Target, a phosphohistidine phosphatase from Arcobacter sp. (possibly one domain of it): MKKLYLLRHAKSSWEDSSLKDIDRPLNNRGKNQVKYMKEFVLKNNIKPDLILCSTSNRTKLTVNGIFDKKNCVFIDSLYHASSTEIMGIIKKVEKQIDSLMIIGHNPGLNEFAYGLINFENNIQTASLIEIDILIDDWKDFHKNDSKFVSYTNPPKKK

Starting design, an 88-residue minibinder: QQLAAFNLSPEQRAEAQREFVEFTQEYAEKYGLEDVDEEILERFFERNRTQALLFFRSMRRGRDDDDEDIADDLREFLNYAPKQVAKQ

Backbone model:
């Protein structure tokens, strides 16, 4: 059995209009969301074997703020990835990885979660979805064996 | 159940497309965001109908989110949609 985590990046800043989208940093709410999620993953002993993270600044700041020690790979194609692109990336993960985290963006994450576990709600910034996948090898990853476990959303007013 | 929510007749699909385009442009204007090309929105809807309808529903529902969160979701969509159309 495999475990899949989906994490949307923390809330980003639009303050500097001269920045390219990929370079936008977190805003103050986003920094507070990261602090909350750091405590949450520590308390719940969430230690993914592998983290695949978009190359945007906001996803980098999110993963680096939440996890002190991690096996993280930054992937250009996760930047504004569609559900199909996310699926293709997951299917290439090596068999020995038992827990995988994808850190990415909406609306692609929304579409992916909808297709995989019928998740109809908007995935909020810095929110974590936990999914159990009844497979032995990621190359066989498909929706029929995916089971929703939990959704964790940081408080909006912290 | 969700398939039933997205099983639209050709007439319902055309209406949903018009509503999607008008709503997206209205929201972009409301939040002071750069207008997206109407043709881009139409092409996105045609090739990504499920995703467009999910986005449209999420923006229309009485969300408990504040305006900043709604604007962020819209901005991310406006960055995403042209990239998907260009790939297709």
């Amino acid at each position: 059995m495999k475990k899949l985590y989906l994490l949307r990046h923390a809330k980003s800043s639009w303050e500097d209009s001269s920045l390219k989208d990929i370079d936008r940093p977190l805003n103050n709410r986003g920094k507070n969301q990261v602090k909350y999620m750091k405590e949450f993953v520590l308390k719940n002993n969430i230690k993914p074997d592998l983290i695949l993270c978009s190359t945007s600044n906001r996803t980098k700041l999110t993963v680096n703020g939440i996890f002190d020690k991690k096996n993280c790979v930054f992937i250009d194609s996760l930047y504004h990835a569609s559900s199909t692109e996310i699926m293709g990336i997951i299917k290439k993960v090596e068999k020995q990885i038992d827990s995988l985290m994808i850190i990415g963006h909406n609306p692609g994450l929304n579409e992916f979660a909808y297709g995989l576990i019928n998740f109809e709600n908007n995935i909020q910034t810095a929110s974590l979805i936990e999914i159990d996948i009844l497979i032995d090898d990621w190359k066989d990853f498909h929706k029929n064996d995916s089971k929703f476990v939990s959704y964790t959303n940081p408080p909006k007013k912290k | 159940q969700q398939l039933a929510a997205f099983n639209l007749s050709p007439e319902q699909r055309a209406e949903a497309q018009r509503e999607f385009v008008e709503f997206t442009q209205e929201y972009a204007e409301k939040y002071g965001l750069e207008d997206v090309d109407e043709e881009i929105l139409e092409r996105f809807f045609e090739r990504n109908r499920t995703q467009a309808l999910l986005f449209f529903r999420s923006m229309r529902r009485g969300r408990d989110d504040d305006d900043e969160d709604i604007a962020d979701d819209l901005r991310e969509f406006l960055n995403y949609a042209p990239k998907q159309v260009a790939k297709q």

The site on the target included a basic patch (R8, K11 and R29, with H9 and W14 nearby), a loop around H80, a helical face running from P107 to Y114, and a loop carrying E120, N121 and N122. The starting binder met it mainly through helices 3 and 4. All structures here were computed rather than measured, and each effect on binding was judged from a prediction of the interface.

## Round 1: D64Q and D69K

The binder's loop residue D64 only grazed target K156, while D69, on helix 4, formed salt bridges with target K11 and R29. With D64Q and D69K together, the modelled interface deteriorated sharply, and the starting design remained the current lead.

The mutant could not be placed reliably on the target, so it had no new contacts to interpret. The likelier cause was D69K, which put a positive charge where an acid had paired with two basic side chains, although neither mutation was tested alone.

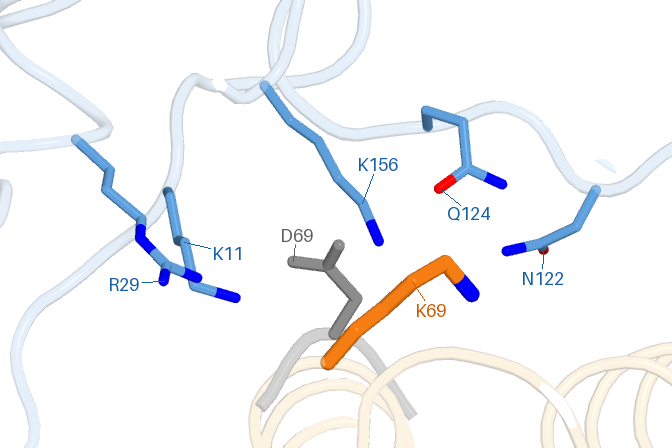
Binder D69K with the old side chain in gray, the new one in orange, and target K11, R29, N122, Q124 and K156 in blue. Dashes in these pictures mark polar contacts in a single prediction; the discussion ignores those that don't recur across predictions.

## Round 2: S58H

S58H replaced a serine on binder helix 3 that had no consistent contact with the target. The mutant was expected to be a stronger binder and became the current lead.

The histidine lay against target N110, N121 and N122, and hydrogen bonded to N110 and the backbone of E120. A larger, polar ring probably bridged a gap that serine was too short to span. The gain came despite losses elsewhere, including the salt bridge from binder R57 to target E120 and the contact of binder T50 with target Y114.

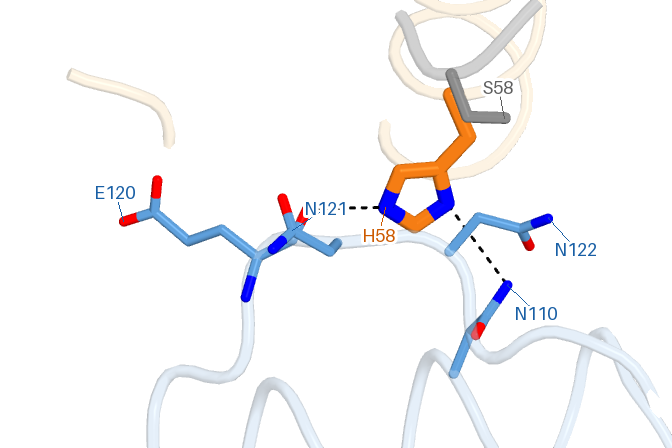
Binder S58H beside target N110, E120, N121 and N122.

## Round 3: Q51A

Binder Q51, on helix 3, rested against target E111 and hydrogen bonded to it. When Q51A cut the side chain back to a methyl group, the modelled interface improved, and the mutation was carried forward with S58H.

The alanine hardly reached E111, but new packing appeared between binder T50 and target Y114, binder L54 and target E111, and binder N79 and target D21. Removing the glutamine may have let the helix settle more closely, a benefit that could outweigh a hydrogen bond.

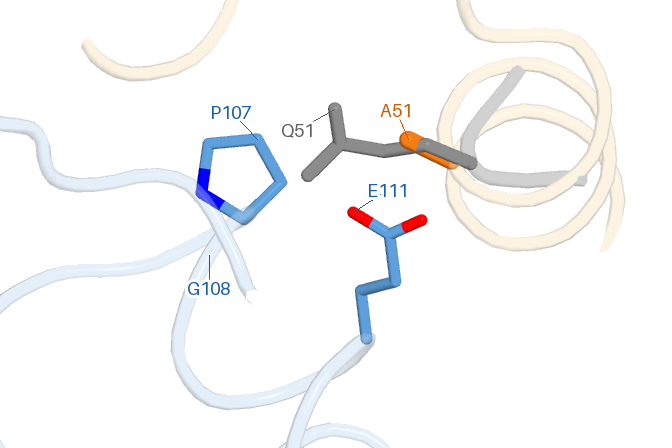
Binder Q51A with target P107, G108 and E111.

## Round 4: L54E

L54E put an acid in place of a helix 3 leucine that lay against target E111 and Y114. This design was expected to be a weaker binder than the current lead and was dropped.

The glutamate still touched Y114 but no longer E111, and contacts made by binder T50, D66 and N79 were lost. A carboxylate is costly to shield from water and would be repelled by E111, which probably made it a poorer match than leucine for this surface.

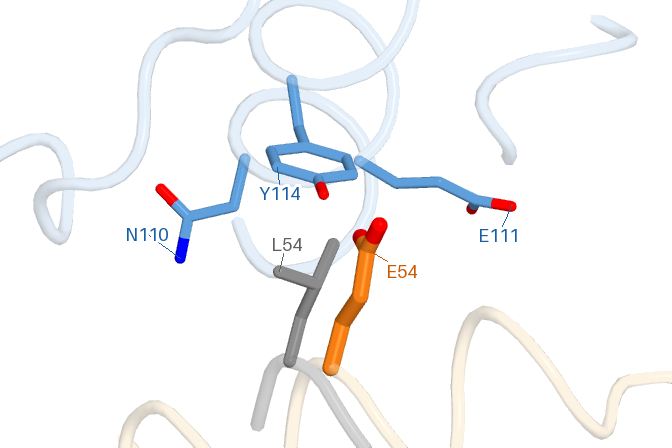
Binder L54E with target N110, E111 and Y114.

## Round 5: A51R

Binder A51, on helix 3, was in only marginal contact with target E111. A51R supplied a long, positively charged side chain. The modelled interface deteriorated, so alanine stayed.

The arginine did form a salt bridge with target E111, along with hydrogen bonds to target S83 and T84, and binder Y80 also picked up E111. However, packing was lost at target Y114, N121 and N106. Both glutamine and arginine bonded to E111 and both fared worse than the alanine they were compared with, suggesting that a long side chain here disturbed the wider fit by more than its own bonds repaid.

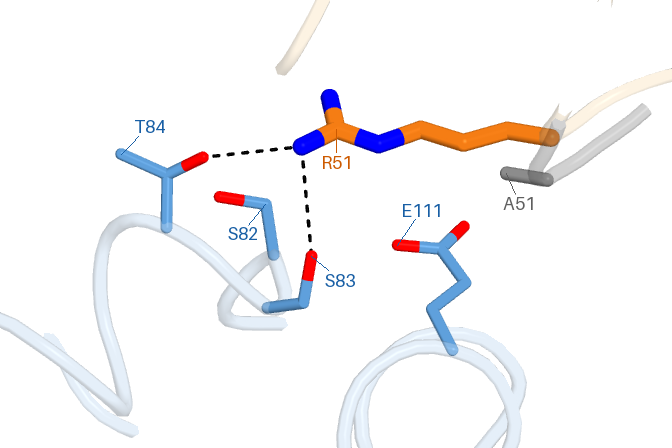
Binder A51R near target S82, S83, T84 and E111.

## Round 6: F20L and E29K

F20L and E29K both fell on binder helix 1, at positions with no regular target contact. The pair was expected to give a weaker binder and was not kept.

Neither new residue engaged the target, so the contacts did not explain the result. An effect on the binder's own fold was possible, but it could not be assigned to either mutation.

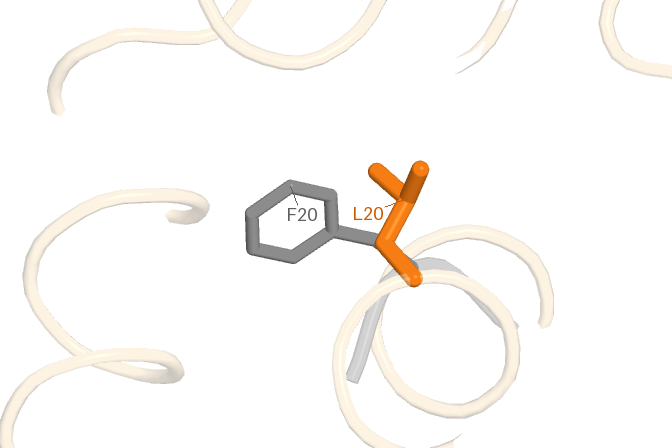
Binder F20L, with no target residue close enough to draw.

## Round 7: Y80L

Binder Y80, on helix 4, sat against target H80, S82, P107 and G108. With Y80L the modelled interface deteriorated, and the current lead kept its tyrosine.

Leucine held on to target H80 and P107, but the binder shifted on the target. Its F44 and N48 moved onto target P107, while L54 came away from target E111 and Y114, and H58 from target N121. The broad aromatic ring seemed to help set the orientation of the whole binder in a way that a smaller, branched side chain could not.

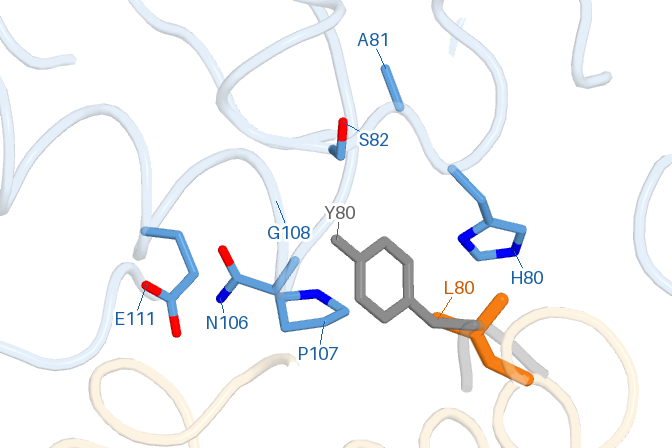
Binder Y80L among target residues including H80, S82, P107 and G108.

## Round 8: N48H

N48H altered a binder loop residue just before helix 3 that had no lasting partner on the target. The modelled interface was about as good as before, and the mutation was not adopted.

Histidine found no partner either, which probably accounted for the lack of effect. The hydrogen bond from binder N79 to target D21 disappeared without evident cost.

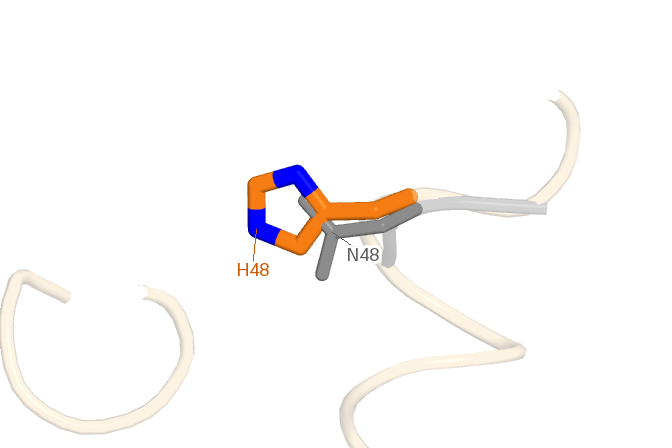
Binder N48H, with no target residue near enough to appear.

## Round 9: D72S

On helix 4, binder D72 made a salt bridge with target K11 and a hydrogen bond to target W14. D72S left predicted binding essentially unchanged, and the current lead stood.

Serine preserved the bond to W14 but gave up the salt bridge. Binder D66 also lost its pairing with target R29, and binder E68 its packing against K11. The charge at position 72 may have been dispensable because binder D69 already paired with that lysine.

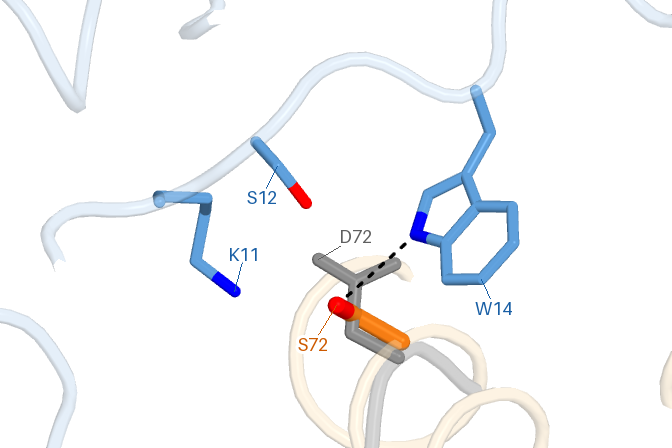
Binder D72S with target K11, S12 and W14.

## Round 10: H58F and E76R

H58F changed the helix 3 histidine that contacted target N110, E120, N121 and N122. E76R reversed the charge of a helix 4 glutamate that formed a salt bridge with target R8, hydrogen bonded to H9 and lay against N106. The double mutant was expected to be a much weaker binder and was discarded.

Phenylalanine occupied the same patch as histidine, without the hydrogen bonds. Arginine lost the glutamate's partners and bonded to target S12 and D21 instead, while pressing against the like charge of target R58. Placing a cation among basic residues was a plausible cause, though its share could not be separated from that of H58F.

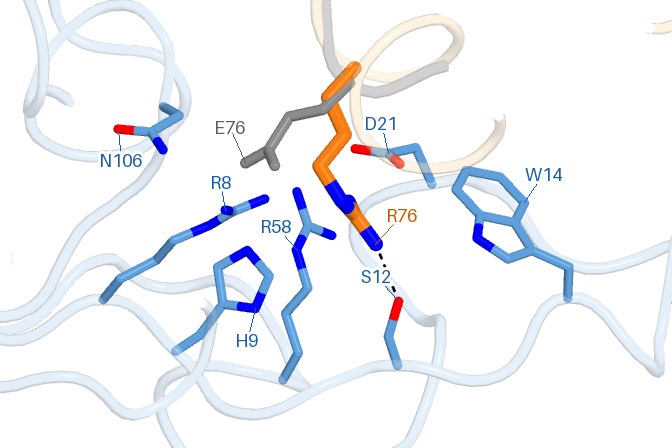
Binder E76R with target R8, H9, S12, W14, D21, R58 and N106.

## Round 11: N48H and N79V

N48H, at the loop position with no stable target contact, was combined with N79V on helix 4, where the asparagine touched target D21 and hydrogen bonded to it. The modelled interface neither improved nor deteriorated appreciably, and neither mutation was kept.

Binder H48 remained unengaged, while valine rested against target D21 and H80. Binder E76 gained a salt bridge with target R58 but left N106, and binder D66 lost target R29. These gains and losses may have roughly cancelled.

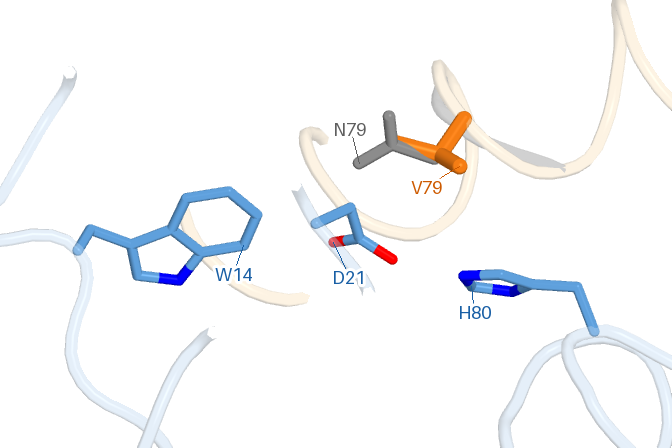
Binder N79V with target W14, D21 and H80.

## Round 12: R57Y

In the current lead, R57 on helix 3 only brushed target Y114 and E120. The R57Y mutant was expected to bind about equally well, and arginine was retained.

Tyrosine made just a glancing contact with E120. The position appeared too peripheral for either a charge or a ring to contribute much.

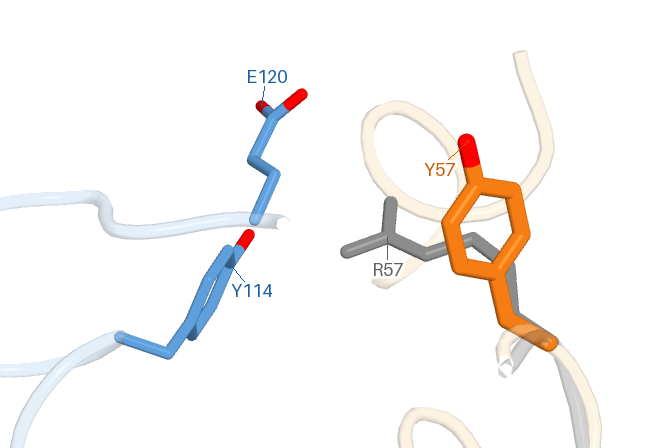
Binder R57Y near target Y114 and E120.

## Round 13: D67P and K83I

Both mutations lay on binder helix 4. D67P changed a residue at its start with no persistent target contact, and K83I replaced a lysine that leaned on target H80. The modelled interface improved, and this design became the current lead, carrying both alongside Q51A and S58H.

Proline also stayed off the target, and isoleucine kept the contact with H80. Binder Q84 gained a hydrogen bond to target E85, while binder T50 lost its contact with target Y114. Isoleucine may have offered the histidine ring a firmer nonpolar surface, and proline can rigidify the first turn of a helix. Either or both could have been responsible.

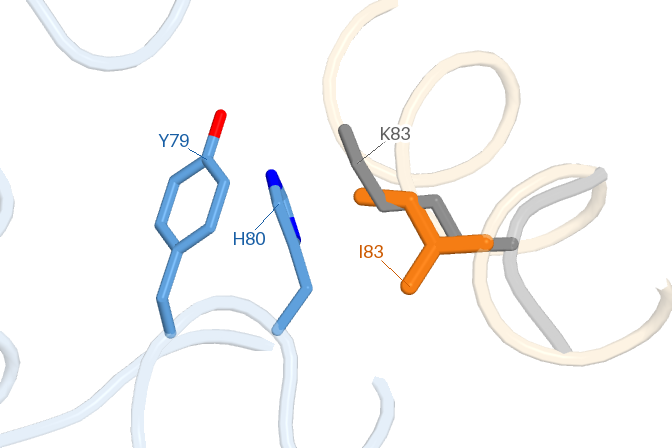
Binder K83I beside target Y79 and H80.

## Round 14: N48H and N79V

The N48H and N79V pair was applied to the new lead, in which loop residue N48 still had no target partner and N79 on helix 4 still bonded to target D21. Predicted binding stayed level, and the pair was left out.

Histidine formed no steady contact, and valine lay against target D21 and H80. As in round 11, exchanging a hydrogen bond for extra packing looked like an even trade.

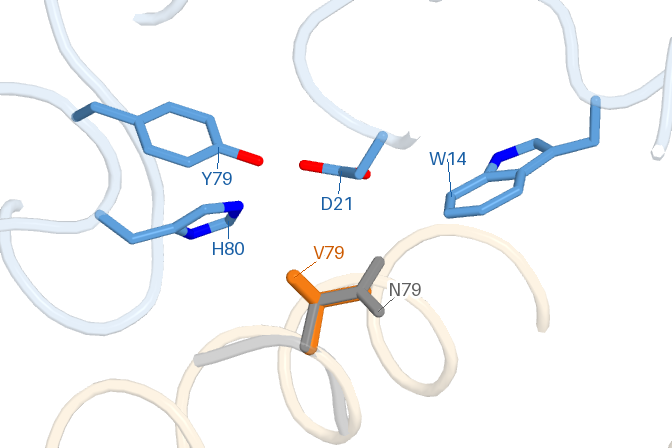
Binder N79V with target W14, D21, Y79 and H80.

## Round 15: R49T

R49T shortened and neutralized a residue at the start of binder helix 3 that did not reliably touch the target. It made no real difference to the quality of the modelled interface and was not carried forward.

Threonine likewise had no target partner, although binder A51 now settled against target E111. The side chain at position 49 probably mattered little to recognition.

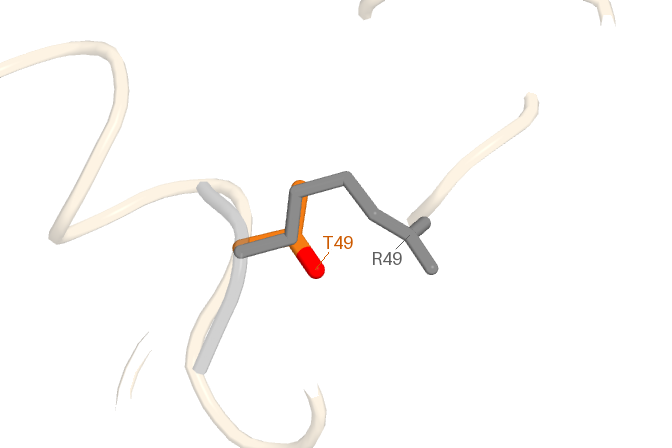
Binder R49T, with no target residue within drawing range.

## Round 16: N79V

N79V was made alone, removing the helix 4 amide that hydrogen bonded to target D21 and sat against it. The result was expected to be a binder of similar strength, so the current lead was unchanged.

Valine again touched target D21 and H80. With no second mutation involved, this was the clearest sign that the hydrogen bond to D21 was replaceable.

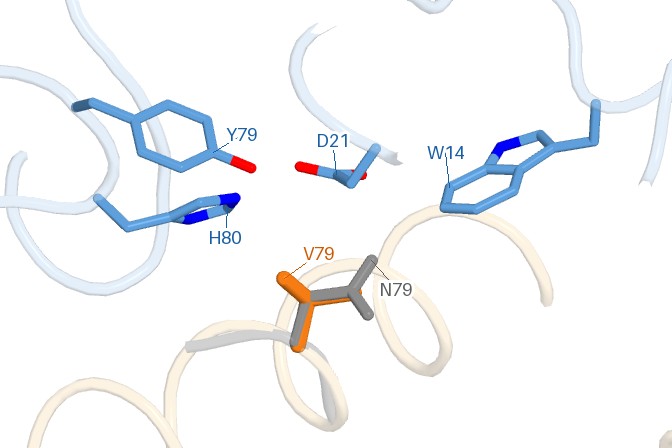
Binder N79V alongside target W14, D21, Y79 and H80.

## Round 17: N7G and N79V

N7G changed a loop residue near the binder's N terminus that had no consistent target contact, and N79V replaced the helix 4 partner of target D21. The modelled interface held steady, and both mutations were set aside.

Glycine added no contact, and valine met target D21 and H80 as before. Any extra flexibility in the loop seemed to have little bearing on the interface.

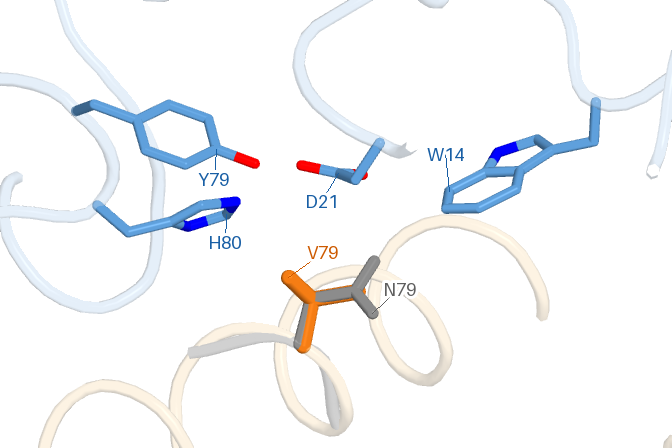
Binder N79V near target W14, D21, Y79 and H80.

## Round 18: Q2S and N79V

Q2S altered the binder's N-terminal loop, where Q2 no longer had a regular target partner, and was paired with N79V at the helix 4 contact with target D21. No appreciable change in binding was predicted, and the current lead was retained.

Binder S2 made a backbone hydrogen bond to target Y114, valine took up its usual place against D21 and H80, and binder E76 gained a contact with target H80. The bond at position 2 may have added little because a flexible chain end is costly to hold in place.

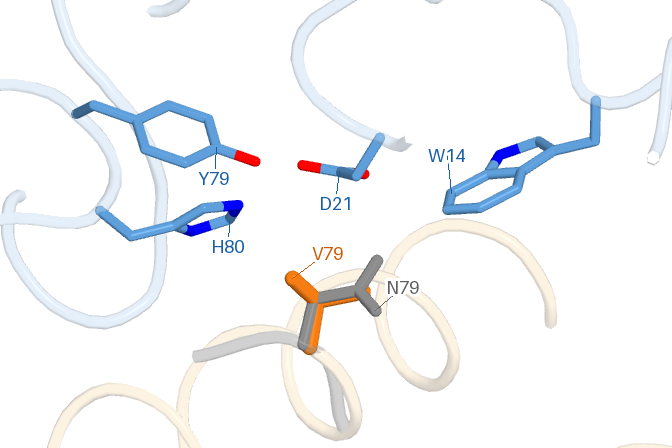
Binder N79V shown with target W14, D21, Y79 and H80.

## The final design

The best design was the lead from round 13, carrying Q51A, S58H, D67P and K83I. It was expected to be a much stronger binder than the starting design, and its interface was predicted with confidence.

Final sequence: QQLAAFNLSPEQRAEAQREFVEFTQEYAEKYGLEDVDEEILERFFERNRTAALLFFRHMRRGRDDDPEDIADDLREFLNYAPIQVAKQ

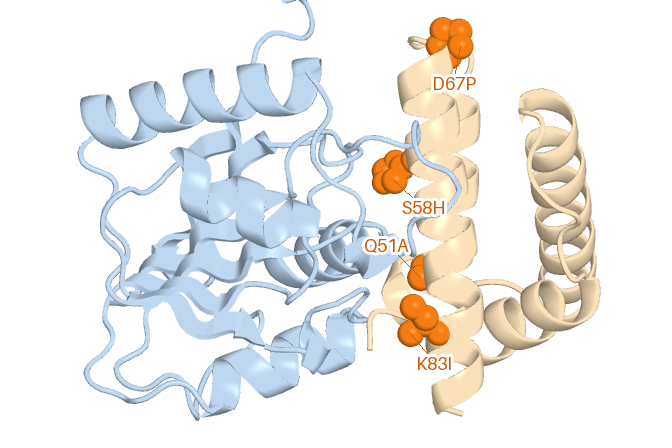
The whole final complex, with the target in pale blue, the binder in pale orange and the side chains that differ from the start as orange spheres.

## What the predictions favored

The predictions favored an acidic face on binder helix 4 opposite the target's basic patch. Binder E68 and D69 met target K11 and R29, while binder D73 and E76 paired with target R8. Both large setbacks included a charge reversal here, D69K or E76R, though each came with a second mutation. Not every acid was needed, since serine could stand in for D72.

Further along that helix, the models preferred tyrosine to leucine at binder position 80, against target H80, S82 and P107. Isoleucine at 83 and proline at 67 were favored as a pair, and binder Q84 and K87 completed this end of the interface at target E85. On helix 3, the preferred side chains were a small alanine at 51, a hydrophobic leucine at 54 against target E111 and Y114, and a histidine at 58 large enough to reach target N110, N121 and N122.

The substitutions tried at binder positions 2, 7, 48, 49, 57 and 79 made little predicted difference. The changes to avoid, according to the models, were positive charges facing the basic patch, a long polar side chain at 51, an acid at 54, loss of the ring at 80, and the combination of F20L and E29K on helix 1.